Designing a nanobody against a bacterial glyoxalase superfamily protein

This site on a bacterial glyoxalase superfamily protein mixes aromatic rings with charged and polar groups, spread over strands and loops. A binder must cover the rings while leaving their polar neighbors with partners or access to water. Nothing here was measured; every structure and every effect on binding is a model's prediction.

Target: MTKSLPAIPILRSFDEDRTRAFYQGFLDFTVDWEHRFSPDAPLYMQISLGETKLHISEHHGDGVPGSAIFVPIVGLRAYHARITAKNYPNMRPGIVDTPWNTWLMQVTDPSGNKLNFNEYKDA

Starting nanobody: DVQLVESGGGLVQAGGSLRLSCAASGFTDIILGDYWGRQAPGKGREWVSGIMVITGTTAYASSVKGRFTISRDNAKNTLYLQMNNLKPEDTALYYCVKTAISLKSPKDLDKLDEYWGQGTQVTVSS

Structure prediction before any mutation:
């Protein structure tokens, strides 16, 4: 029987240092592995937050700027409080009570990718 | 197990062309990227060209851009390097490298493995 596993989005990055600060420093993602063809070649890496995995690519042609991903999450309000307490410059995302009975936190990374963290309030 | 076999090398005069192939067998992992490297006598290894197999994106070292073209036949899992306008400084042992995401466990996507060929000699006479 076929069984799919969670998809891993490939997101474009235009600035490695800002991308690492955003995902690793602000959002608490961890880097699983990194790949370059040579020390000066574009970065390609896998990062994760819990069960959520992303690929980040500096290669021309990978991904489309302005991509959006939907990230289901449990404990969004605690996560929001934790990352907000870091007082990262210019990164104070709100948390919204949606008409669809969810909590929503939308962030935009340094390269224009959007992450929509969403938690249903009742299961 | 995993084998990478390069072919297509040889002796060619400056300005000539060669096409290298790297045939792969025994792979069970997801291929992240393939590349060609080279090593001239008495020098260290140098990256030449690569392709991110997952996305299809190609990249080239500045010394070969515009002269070399990397490509891949996904059905045959074979990597190619078309080398045009060859120069004596391109003389080297050319080898292919494949980087794979390990599938030793269905949940273990957190590890890369690297596989190397033995190389094929390219000699460009002036």
């Amino acid at each position: 029987m076929t069984k799919s596993l969670p998809a891993i989005p490939i997101l474009r990055s235009f600035d490695e240092d800002r991308t690492r600060a955003f995902y690793q420093g602000f959002l608490d993602f961890t880097v699983d592995w990194e790949h370059r063809f040579s020390p000066d070649a574009p970065l390609y890496m896998q990062i994760s937050l819990g069960e959520t995995k992303l690929h980040i690519s500096e290669h021309h042609g990978d991904g489309v700027p302005g991509s959006a991903i939907f990230v289901p999450i449990v404990g969004l309000r605690a996560y929001h409080a934790r990352i907000t307490a870091k007082n990262y410059p210019n990164m104070r995302p709100g948390i919204v009570d949606t008409p669809w009975n969810t909590w929503l936190m939308q962030v935009t990374d340094p390269s224009g990718n959007k992450l929509n963290f969403n938690e249903y309030k009742d299961a | 197990d995993v084998q990478l076999v390069e072919s297509g090398g040889g002796l060619v005069q400056a300005g000539g062309s060669l096409r290298l192939s790297c045939a792969a067998s025994g792979f069970t992992d997801i291929i992240l990227g393939d590349y060609w490297g080279r090593q001239a006598p008495g020098k260290g290894r140098e990256w030449v060209s690569g392709i991110m197999v997952i996305t299809g994106t190609t990249a080239y070292a500045s010394s070969v851009k515009g002269r070399f073209t990397i490509s891949r036949d996904n059905a045959k899992n074979t990597l190619y390097l078309q080398m045009n306008n060859l120069k004596p400084e391109d003389t080297a042992l050319y080898y292919c490298v494949k980087t794979a995401i390990s599938l030793k466990s269905p949940k273990d996507l957190d590890k890369l493995d690297e596989y190397w060929g033995q190389g094929t000699q390219v000699t460009v006479s002036s």

Numbering is sequential along each chain, not by an antibody scheme. Each trial alters the template, the best design so far, beginning with this nanobody.

The first trial changes binder Leu109 to Arg and Leu112 to Trp, and the design ranks worse. In the template's CDR3 loop, the Leu109 backbone hydrogen-bonds to target Trp33 and Gln46, while Leu112 rests against that tryptophan. The variant cannot be docked reliably, and either larger side chain could be responsible.

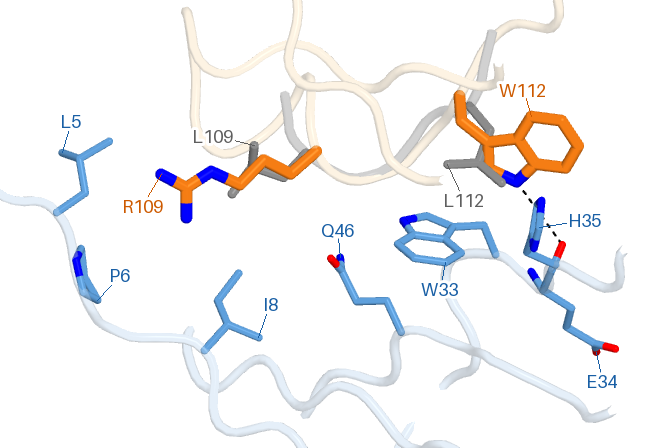
Leu109 to Arg and Leu112 to Trp near target Trp33 and Gln46, with old side chains gray, new ones orange and target residues blue. These views use one predicted model apiece and draw its polar contacts as dashes; the text follows the consensus of the predictions, so the two can differ.

Changing binder Thr57 to Lys, in CDR2, ranks far worse. The threonine lies against target His59 and hydrogen-bonds to Asp62. Lysine might seem a natural partner for that acid, but no dependable pose emerges, suggesting that a short hydroxyl side chain fits better.

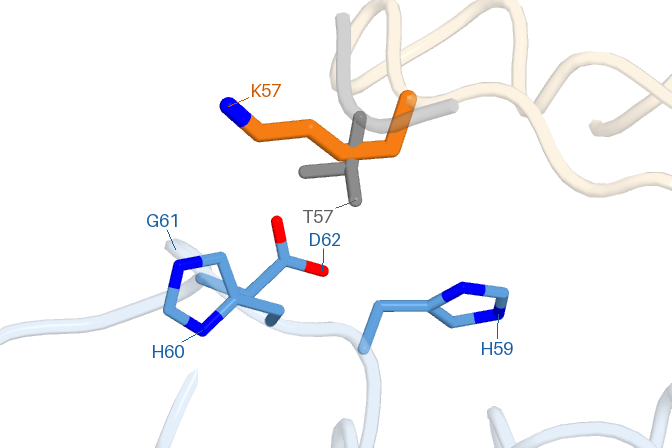
Thr57 to Lys beside target His59 and Asp62.

Binder Thr99 to Pro, in CDR3, is disfavored by the calculation. Threonine contacts target His35, whereas the proline variant's placement is uncertain. Proline removes a backbone NH and restricts the chain, which may distort the base of the loop.

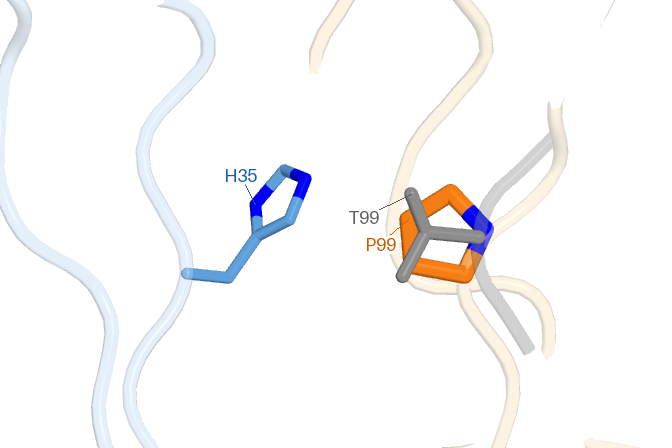
Thr99 to Pro beside target His35.

With binder Leu112 to Tyr, the design ranks lower. Leucine's contact with target Trp33 gives way to an unresolved binding arrangement. Together with the earlier tryptophan variant, this hints that a ring is too bulky here.

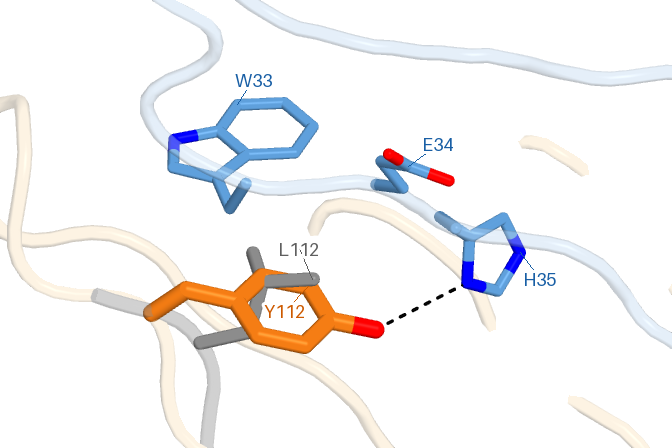
Leu112 to Tyr near target Trp33 and His35.

Pairing binder Thr57 to His with Asp110 to Ser is predicted to weaken binding. Thr57's bond to target Asp62 is at stake again, as are Asp110's salt bridge to target Lys53 and hydrogen bond to Gln46. With no trustworthy pose, the two effects cannot be separated.

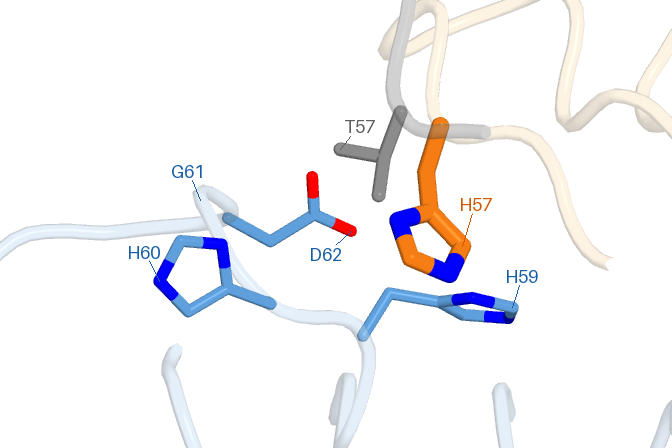
Thr57 to His near target His59 and Asp62.

Binder Gly50 to Leu, in CDR2, ranks far lower. Glycine only grazes target Phe37, which might suggest a gap to fill. Yet the model cannot settle on a complex, so the phenylalanine or nearby binder residues may need that space.

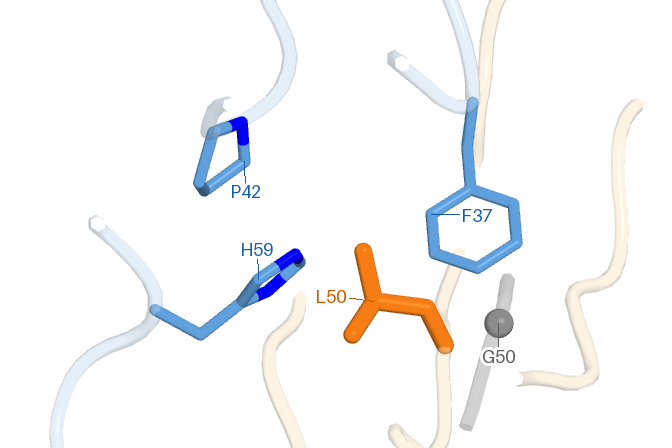
Gly50 to Leu near target Phe37.

The combination of binder Met52 to Ser and Asp113 to Tyr ranks worse. Met52 in CDR2 spans target Phe37, Tyr44 and His59, while Asp113 in CDR3 has no lasting target contact. Lost nonpolar surface at 52 is the likelier cause, though the variant's pose is too uncertain to confirm it.

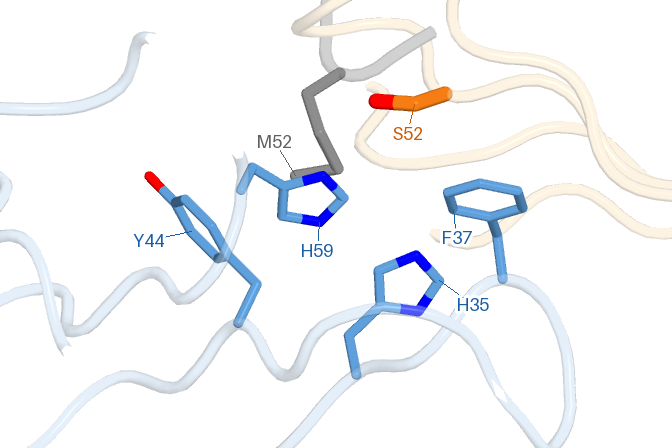
Met52 to Ser among target Phe37, Tyr44 and His59.

Binder Gly33 to Phe, in CDR1, is predicted to bind more tightly. Glycine has no steady partner, but the new ring meets target Trp33, His35, Phe37 and Tyr44. Binder Leu32 gives up its contacts with His35 and Tyr44, and binder Ile101 leaves Trp33. One ring nested in this aromatic cluster apparently outweighs those losses, and Phe33 joins the template.

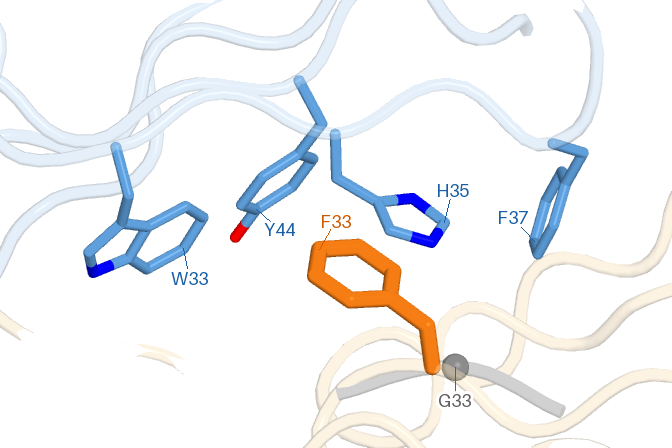
Gly33 to Phe among target Trp33, His35, Phe37 and Tyr44.

Changing binder Phe33 to Asp and Thr99 to His ranks lower. Aspartate hydrogen-bonds to target His35 and still touches Phe37, but loses Trp33 and Tyr44; binder His99 contacts His35 as threonine did. Binder Leu32, Ile101 and Leu112 pick up contacts without rescuing the design. Trading a ring for a charge among aromatics is the probable cost, although neither replacement is tested alone.

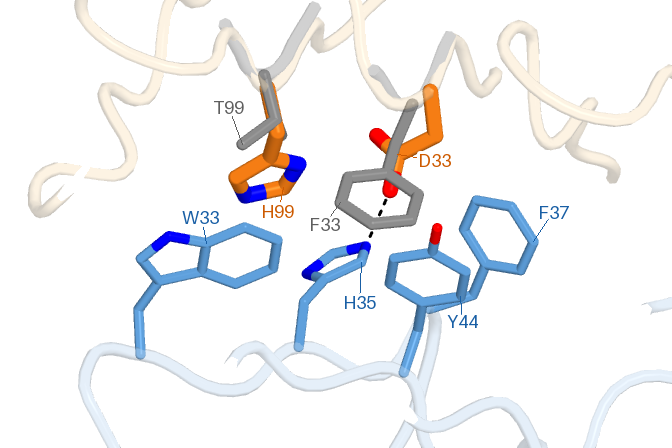
Phe33 to Asp and Thr99 to His near target Trp33, His35, Phe37 and Tyr44.

Binder Asp110 to Asn with Asp113 to Tyr leaves the ranking about the same. Asparagine keeps the hydrogen bond to target Gln46 and turns the Lys53 salt bridge into a hydrogen bond. Position 113 still has no regular partner, and the template stays as it is.

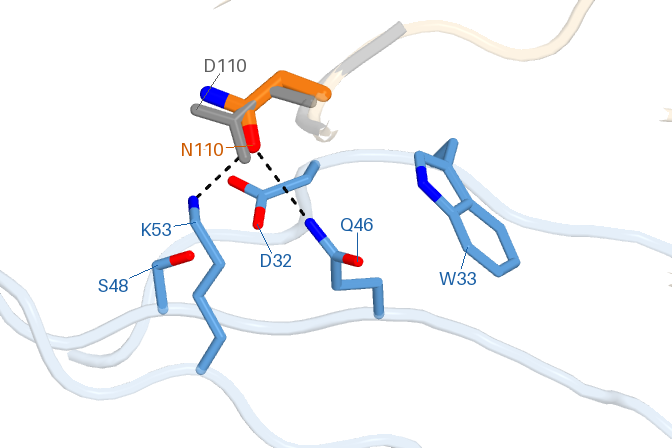
Asp110 to Asn near target Asp32, Gln46 and Lys53.

Binder Gly50 to Arg together with Asp110 to Glu is strongly disfavored. No credible complex shows what becomes of the contacts with target Phe37, Gln46 and Lys53. The leucine result points to crowding at 50, but the longer acid may also contribute.

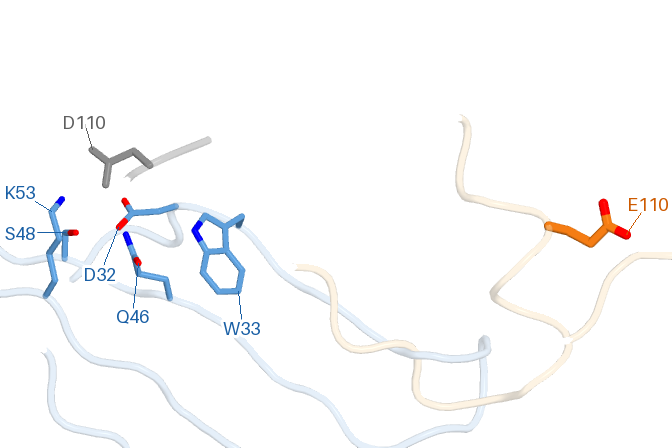
Asp110 to Glu, with the variant laid onto the template's pose, near target Asp32, Gln46 and Lys53.

With binder Thr99 to Lys, the design ranks higher. Lysine keeps the contact with target His35 and adds a hydrogen bond to it, while binder Ile54 gains contact with target Tyr44. Its long, flexible chain plausibly brings a donor within reach of the histidine. Lys99 is carried forward.

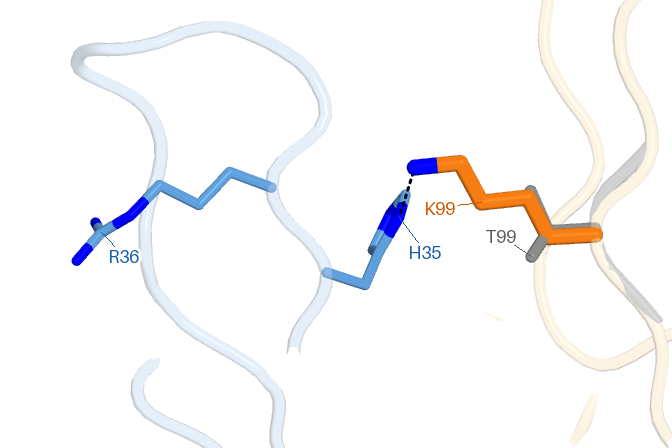
Thr99 to Lys beside target His35 and Arg36.

Binder Asp110 to Asn, now alone, makes no appreciable difference to the ranking. The amide again hydrogen-bonds to target Gln46 and Lys53. Aspartate sits close to the like-charged target Asp32, so relieving that repulsion may offset losing the salt bridge. The template keeps Asp110.

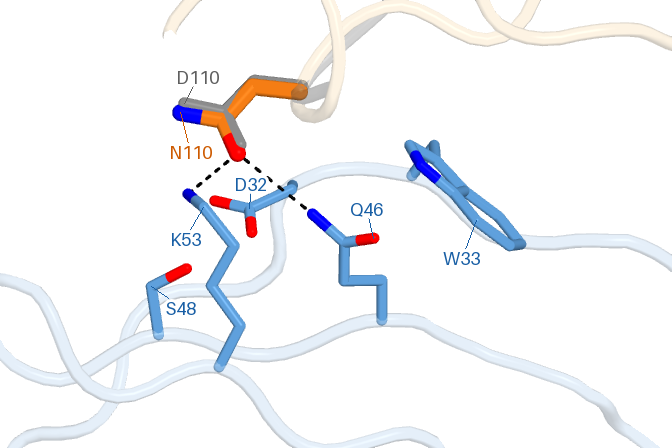
Asp110 to Asn beside target Asp32, Gln46 and Lys53.

Binder Ile51 to Phe with Leu109 to Thr ranks about level with the template. Either residue at 51, in CDR2, only brushes target Phe37. Threonine loses a contact that Leu109 makes with target Lys53 in this template, but retains the backbone bonds to Trp33 and Gln46, which seem to matter more. Neither replacement is kept.

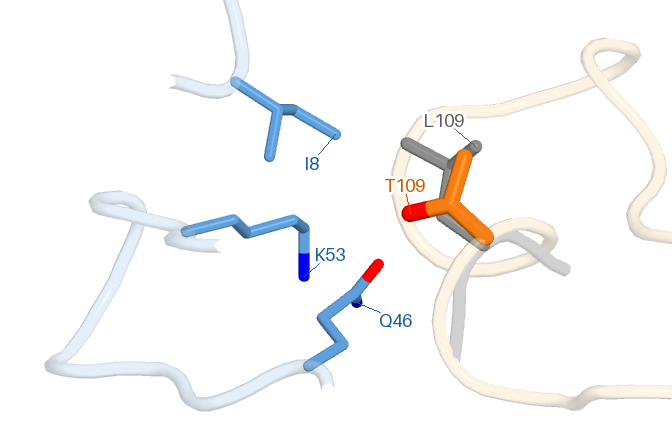
Leu109 to Thr near target Gln46 and Lys53.

Binder Tyr35 to Val, in CDR1, is predicted to bind more weakly. Tyrosine covers target His35 and Phe37, whereas valine reaches only Phe37. The larger ring is probably needed to bridge the two.

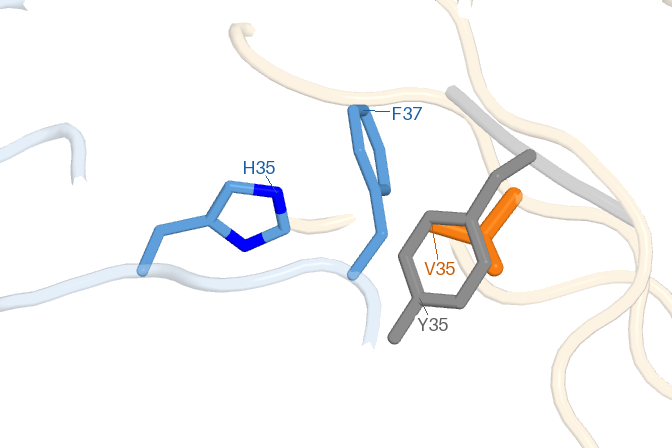
Tyr35 to Val beside target His35 and Phe37.

Binder Met52 to Ile with Ile54 to Gln, both in CDR2, is favored by the calculation. Isoleucine preserves methionine's contacts with target Phe37, Tyr44 and His59. Glutamine still lies against target Ile10 and Tyr44 and adds a hydrogen bond to the tyrosine. That bond may explain the gain, but so might the more rigid side chain at 52. Both enter the template.

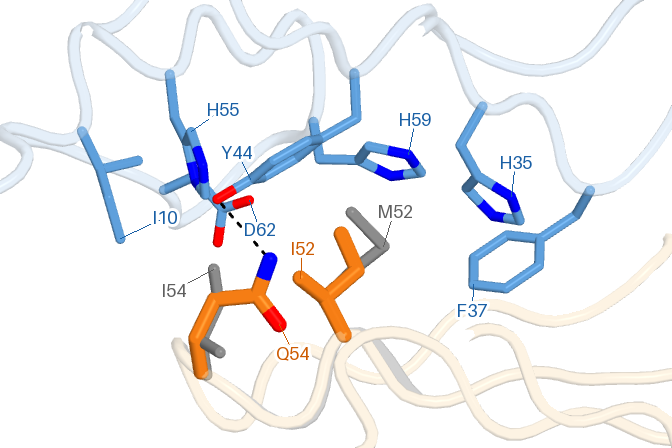
Met52 to Ile and Ile54 to Gln near target Ile10, Phe37, Tyr44 and His59.

The best design therefore carries Gly33 to Phe, Met52 to Ile, Ile54 to Gln and Thr99 to Lys. It ranks far better than the start, with a confidently modelled interface.

Final nanobody: DVQLVESGGGLVQAGGSLRLSCAASGFTDIILFDYWGRQAPGKGREWVSGIIVQTGTTAYASSVKGRFTISRDNAKNTLYLQMNNLKPEDTALYYCVKKAISLKSPKDLDKLDEYWGQGTQVTVSS

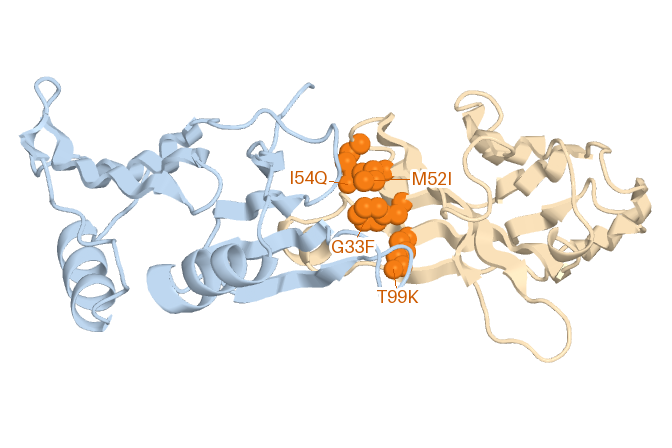
The final complex, with the target pale blue, the binder pale orange and side chains that differ from the start as orange spheres.

The predictions favor a binder that covers the target's Trp33, His35, Phe37 and Tyr44. That calls for aromatic rings at binder positions 33 and 35 and aliphatic side chains at 52 and 112, with binder Leu32 and framework Trp47 adding contact. Around this core, they favor well-placed hydrogen bonds: binder Lys99 to target His35, Thr55 and Thr57 to target Asp62, the backbone of 109 to target Trp33 and Gln46, and probably Gln54 to target Tyr44. Binder position 110 accepts either Asp or Asn facing target Gln46 and Lys53.

The calculation disfavors bulk in place of binder Gly50, lysine at 57, proline at 99, a ring at 112 and a small side chain at 35. Less certainly, since they appear only in pairs, aspartate at 33 and serine at 52 are also best avoided.